Scientist: The site on this target, a DUF3168 domain-containing protein from Actinomycetaceae, mixes greasy and aromatic side chains with charges of both signs, spread over helices and loops. How does an antibody Fv cover the nonpolar parts while satisfying the polar ones?

The target sequence is: MTPEEILIKALADGLRLRVSGDVPATRPDAFVTVERTGGAQTRFLDHGTYAVQVWAKSRANAGKLAQTVASYITNQLPTENAHIGRSTVESLYHFPDPDSPLERYQLTVSAVITLS

The starting heavy and light chains are: VH: DVQLQESGPSLVKPSQTLSLTCSVTGDSKRFGVWSWIRKFPGNRLEYMGYVLDTGFTFYNPSLKSRISITRDTSKNQYYLDLNSVTTEDTATYYCANGNLAYWGQGTLVTVSA VL: DIVLTQSPATLSVTPGNSVSLSCRASQSIDDRLHWYQQKSHESPRLLIKYASQLVSGIPSRFRGRGRGTRFRLSINSVETEDFGMYFCQQSKDQLLTFGGGTKLEIK

Structure prediction before any mutation:
Amino acid sequence: MTPEEILIKALADGLRLRVSGDVPATRPDAFVTVERTGGAQTRFLDHGTYAVQVWAKSRANAGKLAQTVASYITNQLPTENAHIGRSTVESLYHFPDPDSPLERYQLTVSAVITLS
Amino acid sequence: DVQLQESGPSLVKPSQTLSLTCSVTGDSKRFGVWSWIRKFPGNRLEYMGYVLDTGFTFYNPSLKSRISITRDTSKNQYYLDLNSVTTEDTATYYCANGNLAYWGQGTLVTVSA
Amino acid sequence: DIVLTQSPATLSVTPGNSVSLSCRASQSIDDRLHWYQQKSHESPRLLIKYASQLVSGIPSRFRGRGRGTRFRLSINSVETEDFGMYFCQQSKDQLLTFGGGTKLEIK
Repeated sequence: MTPEEILIKALADGLRLRVSGDVPATRPDAFVTVERTGGAQTRFLDHGTYAVQVWAKSRANAGKLAQTVASYITNQLPTENAHIGRSTVESLYHFPDPDSPLERYQLTVSAVITLS
Repeated sequence: DVQLQESGPSLVKPSQTLSLTCSVTGDSKRFGVWSWIRKFPGNRLEYMGYVLDTGFTFYNPSLKSRISITRDTSKNQYYLDLNSVTTEDTATYYCANGNLAYWGQGTLVTVSA
Repeated sequence: DIVLTQSPATLSVTPGNSVSLSCRASQSIDDRLHWYQQKSHESPRLLIKYASQLVSGIPSRFRGRGRGTRFRLSINSVETEDFGMYFCQQSKDQLLTFGGGTKLEIK
């Protein structure tokens, strides 16, 4: 699994939400997308930067869910996944998509993930 | 690690609301997903739903009109309310964390007139 | 709903022999299949996560394998403490579902 796939799976399992790399064709009422946007890689570690987008029906629900996702990434993700050594939320902000009826928030996440 | 303990009445009359409490101890500052599961006579397990720390919930569609899962983060407790119970709701009720690695001991609730 | 079908319903075995339990999913769940043991008057105990990952503290005689729709739990050299109920559980969807269970009993 790639570092991005490791992060997607860990978030889906820990949060019990639909989490994917692409926006799903059939959209749930709330879901999360993950995209690696940068970072460096050594022989054994990926020091990636990720855009983690949180989608929901209303701005209030999307914002609350984004706070839930941020808290999980900060406090539990590294302790609950053997491949993730550190993860931090660098930013969290309202990030609307004018072409979508859903509301969206974006987190910028740094994570250190082991390579196998 | 965390520890979970269910509490509430062991006997509920039909048409009443079944109300249970899950008390969480141990690493209480960890963000979590808190689940309810029940086991019917005959060993069938049913996932009932969960609550996230911000109050977001998911409910089994078969229970959606009758179920409420809530939380009190200041007490590290979360609650199950199941309305309009029948004898078919007789089961052992468990609380657990989100990935079902940690379970309470379970509490048998009998629904009988 | 994703339906999990476990077989056999009951499996009788003499201690020291090896057994294999099956779980079949009604649709592909990738590796999101987990195995639990439940003894009389106890809560379920997680044995295997993600089809094949042994949980810390679980004896190495337990082994999981599978992907997609077909999964197996193997117990090499069954011990007397292993008798009880075994359940598979999927986590592909928000609605978690369990198999009907396999009772492992002494022959």

Colleague: Every verdict on binding here comes from a computed assessment of the interface, and the structures too are predicted rather than measured. Numbering runs sequentially along each chain.

At the start, heavy F31 rests on target L15, T68, Y72 and Q76, heavy F56 covers target L17, A30 and L65, and heavy R30 pairs with target E80. Light D31 and R32 form salt bridges with target K9 and D13, respectively. This design is the current lead until something beats it.

Scientist: What comes of D to P at position 31, in light CDR1?

Colleague: Predicted affinity falls sharply. The aspartate pairs with target K9, whereas the proline variant has no reliable pose. Proline removes the charge and restricts the backbone, and either might matter.

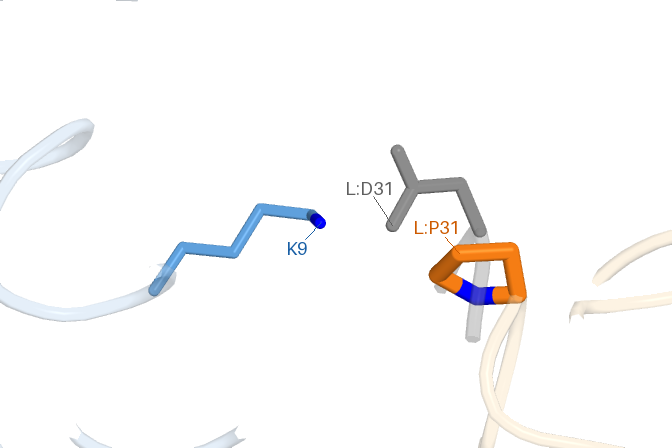
Light D to P at position 31 beside target K9, with the old side chain gray, the new one orange and target residues blue. Only one of the repeated predictions is pictured each time, with dashes for its possible hydrogen bonds; a bond that most other predictions lack is treated as absent in the text.

Scientist: And Y to M at position 50, in light CDR2?

Colleague: Predicted binding is much weaker. The tyrosine lies against target D13 and hydrogen-bonds to it. Methionine has neither ring nor hydroxyl, which may explain the loss, though its placement is too uncertain to read.

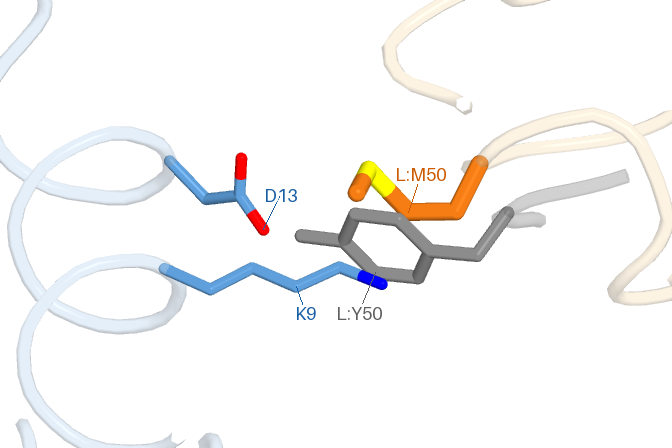
Light Y to M at position 50, with target K9 and D13.

Scientist: In heavy CDR2, what about D to Y at position 53?

Colleague: Predicted affinity falls. The aspartate has no lasting contact with the target, and the variant cannot be placed with confidence, so the contacts offer no explanation.

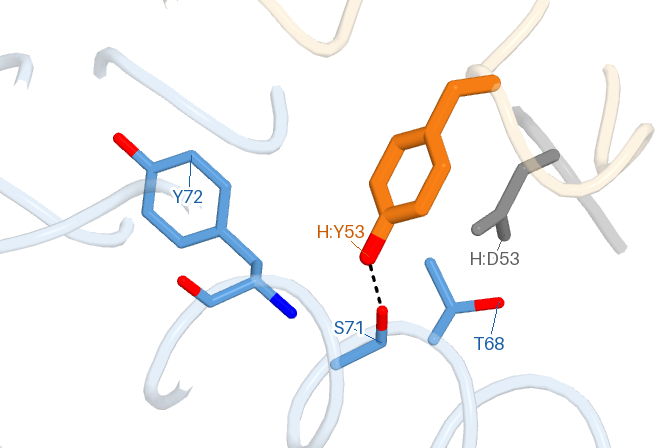
Heavy D to Y at position 53, with target T68, S71 and Y72.

Scientist: How does L to Y at position 96 fare in light CDR3?

Colleague: Predicted binding is essentially unchanged. Leucine only grazes target R16, while tyrosine presses against it and forms a hydrogen bond. Heavy Y47 and light Q94 also gain bonds to that arginine, but light S91 loses its own, and heavy T54 loses one to target T68. The exchanges seem to cancel, and the leucine stays.

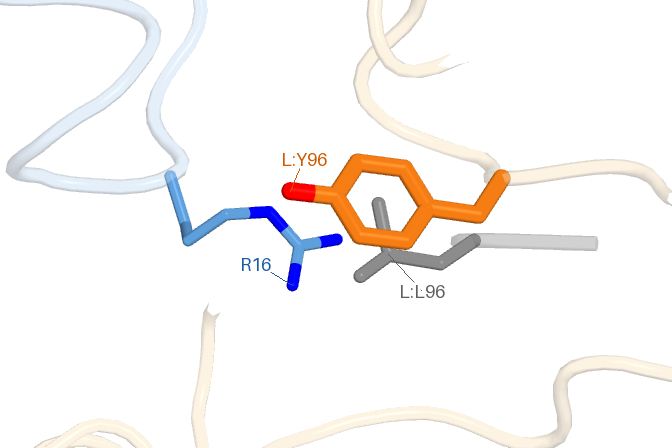
Light L to Y at position 96, with target R16.

Scientist: The next round has R to K at position 32, in light CDR1.

Colleague: That gives weaker predicted binding. Arginine bridges to target D13, and the lysine variant lacks a trustworthy pose. Both are positive, so charge alone cannot account for the difference.

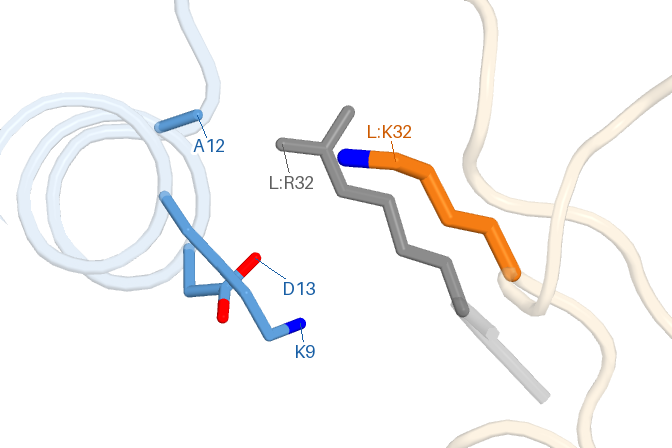
Light R to K at position 32, with target K9, A12 and D13.

Scientist: What if heavy CDR1 takes F to I at position 31, G to A at position 32 and V to T at position 33?

Colleague: Predicted affinity holds about level. The pose shifts, and isoleucine gives up the phenylalanine's broad contact, merely brushing target Q76. Alanine now meets target Y72, while threonine keeps the valine's contacts and adds hydrogen bonds to the backbone of target G14 and L15. Gains may offset losses, and none of these replacements is kept.

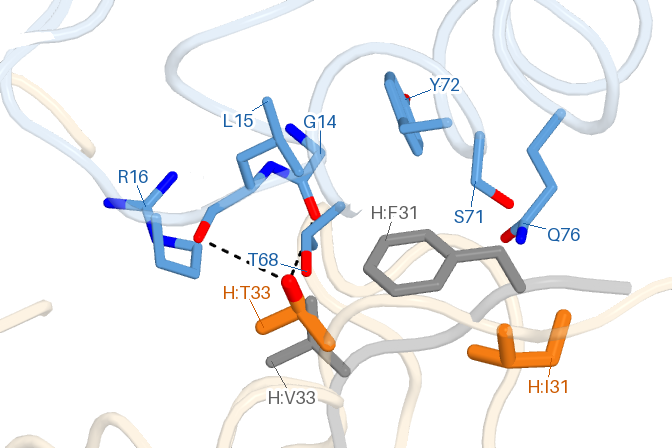
Heavy V to T at position 33 and F to I at position 31, with target G14, L15, R16, T68, S71, Y72 and Q76.

Scientist: And G to E at position 55, in heavy CDR2?

Colleague: Predicted affinity rises, and this becomes the current lead. Neither residue touches the target steadily in this round. Heavy N99 gains a hydrogen bond to the backbone of target D13, but the contacts leave the glutamate's role unclear.

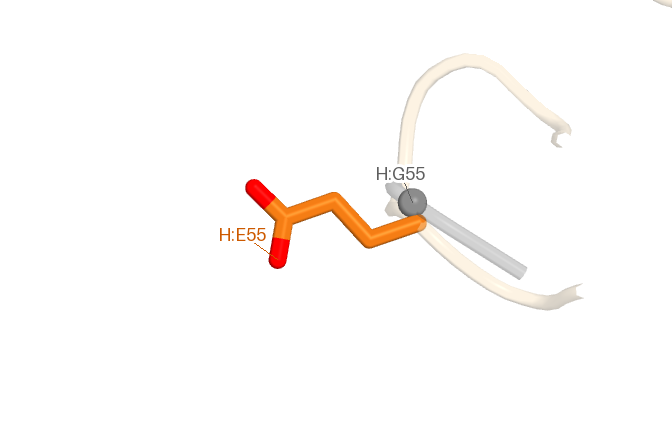
Heavy G to E at position 55, with no target residue close enough to draw.

Scientist: What about heavy G to Y at position 32, together with N to R at position 99 in heavy CDR3?

Colleague: Predicted binding is much stronger, and both enter the current lead. Where glycine makes no steady contact, tyrosine nestles among target L15, S71, Y72 and Q76, hydrogen-bonding to the side chain and backbone of S71. It largely takes over the patch from heavy F31. Arginine exchanges the asparagine's backbone bond for a salt bridge with target E80. Both look useful, but this round cannot divide the credit.

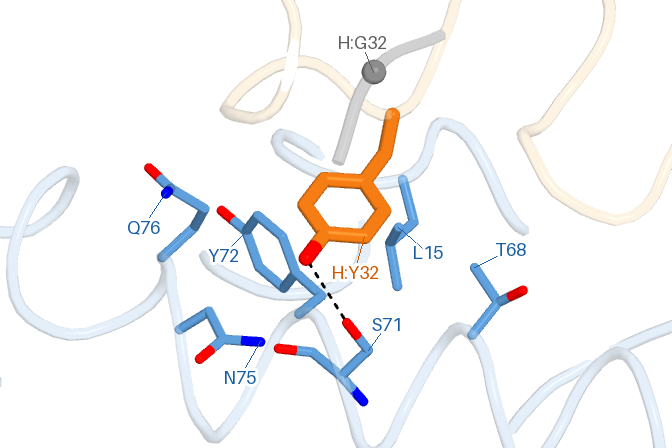
Heavy G to Y at position 32, with target L15, T68, S71, Y72, N75 and Q76.

Scientist: Then what does R to I at position 99 of the heavy chain do?

Colleague: It makes predicted binding weaker. The bridge to target E80 disappears, and isoleucine scarcely reaches target D13. That suggests a long, positive side chain suits this acidic neighbourhood, and the arginine stays.

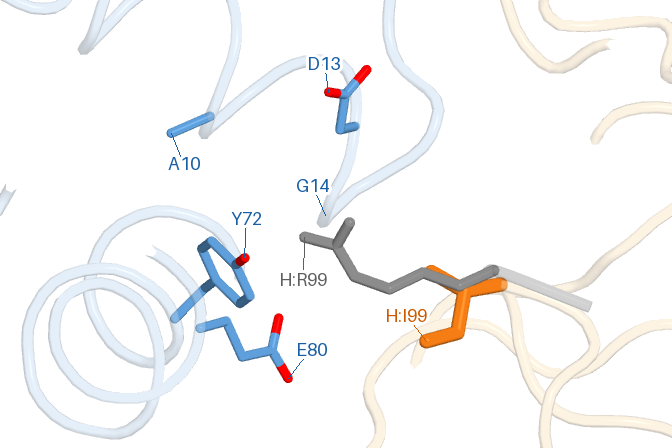
Heavy R to I at position 99, with target A10, D13, G14, Y72 and E80.

Scientist: Suppose the light chain takes D to Y at position 31, S to F at position 91 and D to Y at position 93.

Colleague: Predicted affinity falls. Light Y31 only skims target M1 and K9, without the aspartate's salt bridge. Positions 91 and 93 bond to target R16 through their backbones as before, so their rings add no evident contact. The lost bridge is a possible cause, but no replacement is isolated.

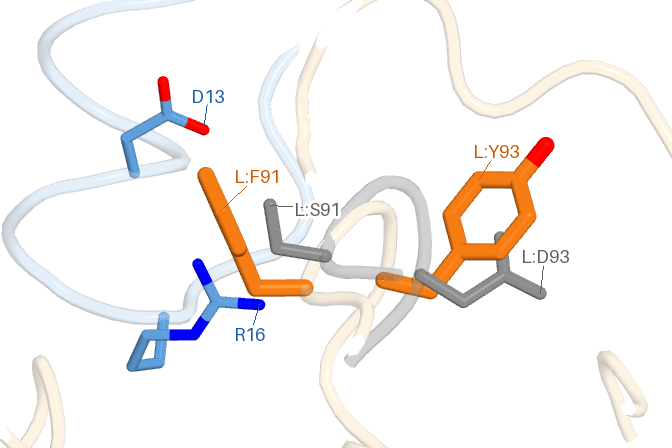
Light S to F at position 91 and D to Y at position 93, with target D13 and R16.

Scientist: How about heavy T to S at position 54, with light R to D at position 32 and light D to Q at position 93?

Colleague: Predicted binding is stronger, so all three join the current lead. Threonine rests on target K64 and T68, whereas serine rests on K64 and L65 and makes a backbone hydrogen bond with T68. Light position 32 abandons its bridge to target D13 and takes over target K9 from light D31, despite now sitting near the like charge of D13. Light Q93 keeps the backbone bond to target R16, and light Q94 gains contact with target R18. Which replacement drives the gain is unresolved.

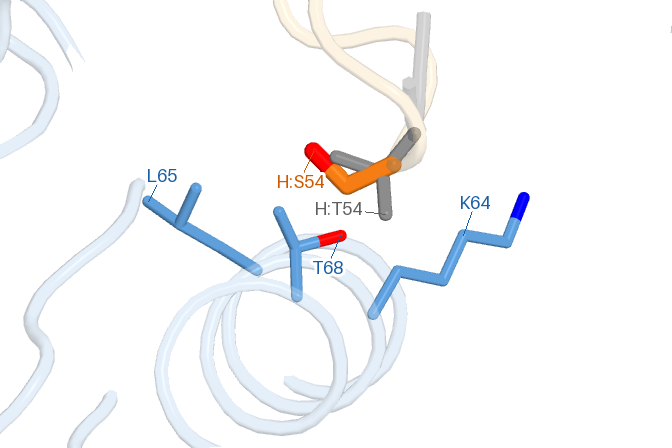
Heavy T to S at position 54, with target K64, L65 and T68.

Scientist: And F to Y at position 56, in heavy CDR2?

Colleague: There is no appreciable change in predicted affinity. Either ring covers target L17 and A30, and the hydroxyl finds no partner on the target. Phenylalanine remains.

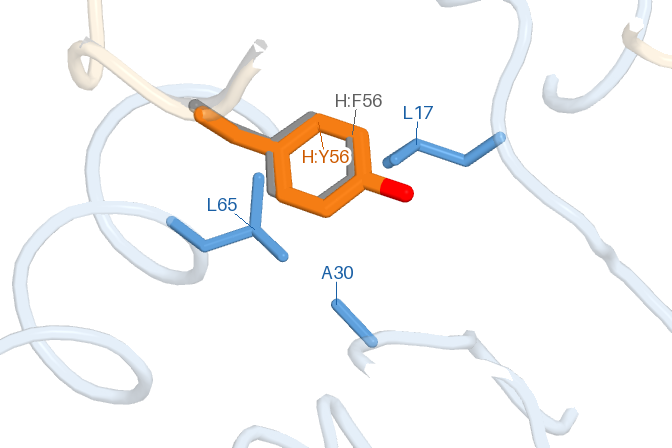
Heavy F to Y at position 56, with target L17, A30 and L65.

Scientist: In the same loop, what of Y to F at position 50 with L to I at position 52?

Colleague: Predicted binding stays much the same, and neither is adopted. Phenylalanine still lies against target R16 but loses the hydrogen bond to its backbone. Isoleucine trades the leucine's packing on target L17 for glancing contacts with L15, L17 and L65. The hydroxyl appears dispensable, at least in this pairing.

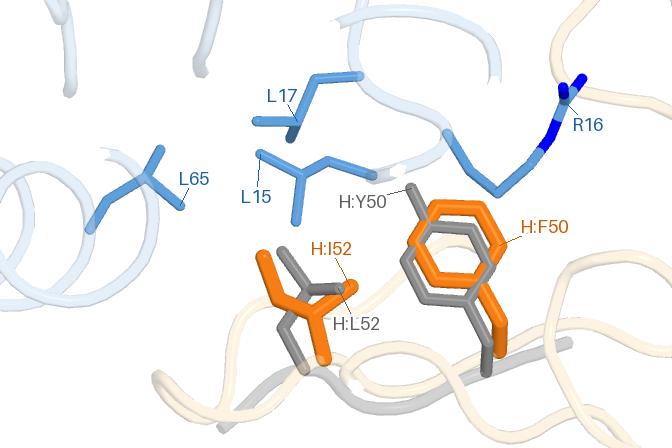
Heavy L to I at position 52 and Y to F at position 50, with target L15, R16, L17 and L65.

Scientist: What follows from Y to Q at position 32 of the heavy chain?

Colleague: Predicted affinity falls. Glutamine keeps a hydrogen bond to target S71 and touches T68, S71 and Y72, but loses L15, Q76 and the bond to the S71 backbone. A polar tip alone apparently cannot stand in for the broad ring.

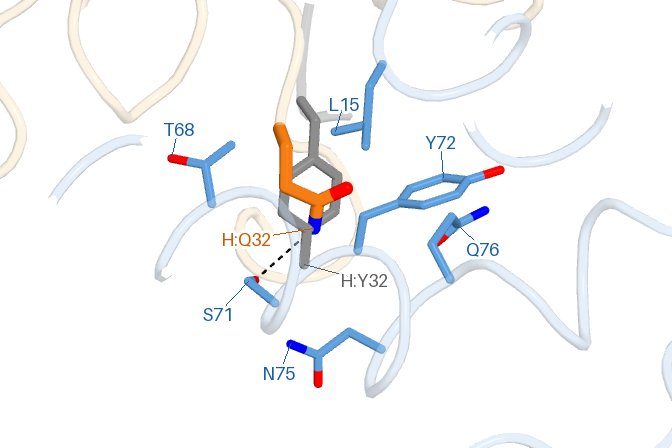
Heavy Y to Q at position 32, with target L15, T68, S71, Y72, N75 and Q76.

Scientist: And heavy Y to A at position 32, alongside light L to N at position 96?

Colleague: Predicted binding is far weaker. Alanine retains contact with target Y72 and makes a backbone bond to Q76, but loses L15 and S71. Asparagine, like leucine, only grazes target R16, whose hydrogen bonds move from light S91 and Q93 to heavy Y47 and light Q94. Given the glutamine result, the missing ring probably contributes, though the asparagine may too.

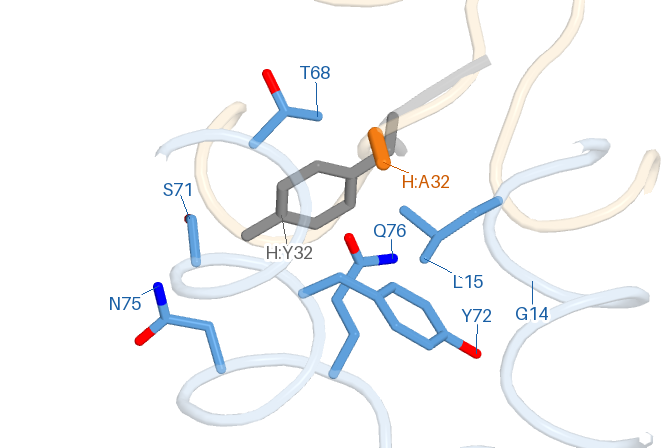
Heavy Y to A at position 32, with target G14, L15, T68, S71, Y72, N75 and Q76.

Scientist: What about D to S at position 32 of the light chain?

Colleague: Predicted affinity hardly moves. Serine hydrogen-bonds to target K9 in place of the salt bridge and removes the like charge beside target D13, while light D31 resumes its bridge to K9. The neighbour seems to compensate, and the aspartate is retained.

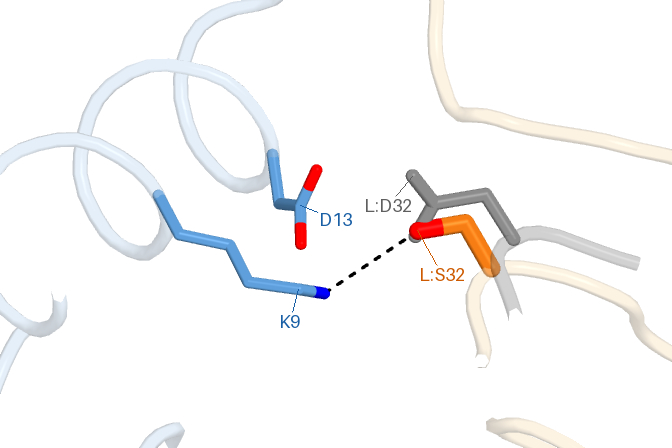
Light D to S at position 32, with target K9 and D13.

Scientist: Which design comes out best overall?

Colleague: The one from round eleven, with far stronger predicted binding than the start and a confidently modelled interface. It carries heavy Y32, S54, E55 and R99, plus light D32 and Q93. In this complex, heavy E55 does form a salt bridge with target K64.

Its sequences are: VH: DVQLQESGPSLVKPSQTLSLTCSVTGDSKRFYVWSWIRKFPGNRLEYMGYVLDSEFTFYNPSLKSRISITRDTSKNQYYLDLNSVTTEDTATYYCANGRLAYWGQGTLVTVSA VL: DIVLTQSPATLSVTPGNSVSLSCRASQSIDDDLHWYQQKSHESPRLLIKYASQLVSGIPSRFRGRGRGTRFRLSINSVETEDFGMYFCQQSKQQLLTFGGGTKLEIK

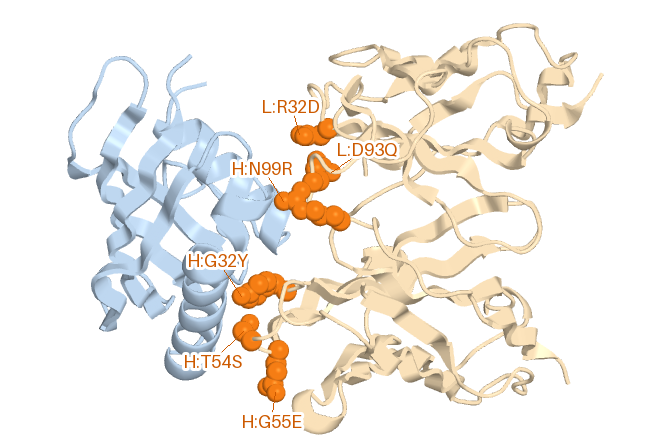
The whole final complex, with the target pale blue, the binder pale orange and side chains that differ from the start as orange spheres.

Scientist: So what does this target want from a binder?

Colleague: The predictions favor tyrosine at heavy 32, covering target L15 and Y72 while bonding to S71, and arginine at heavy 99, facing target E80. They favor tyrosine at light 50 against target D13, and an acid at light 31 or 32 for target K9. Heavy 50 and 56 accept either phenylalanine or tyrosine against target R16 and L17, respectively, while light CDR3 holds R16 through its backbone. Glutamate is preferred to glycine at heavy 55.

They argue against shrinking heavy 32, putting isoleucine at heavy 99 or tyrosine at heavy 53, and loading the light loops with several extra rings at once. In the light chain, they also disfavor proline at 31, lysine at 32 and methionine at 50.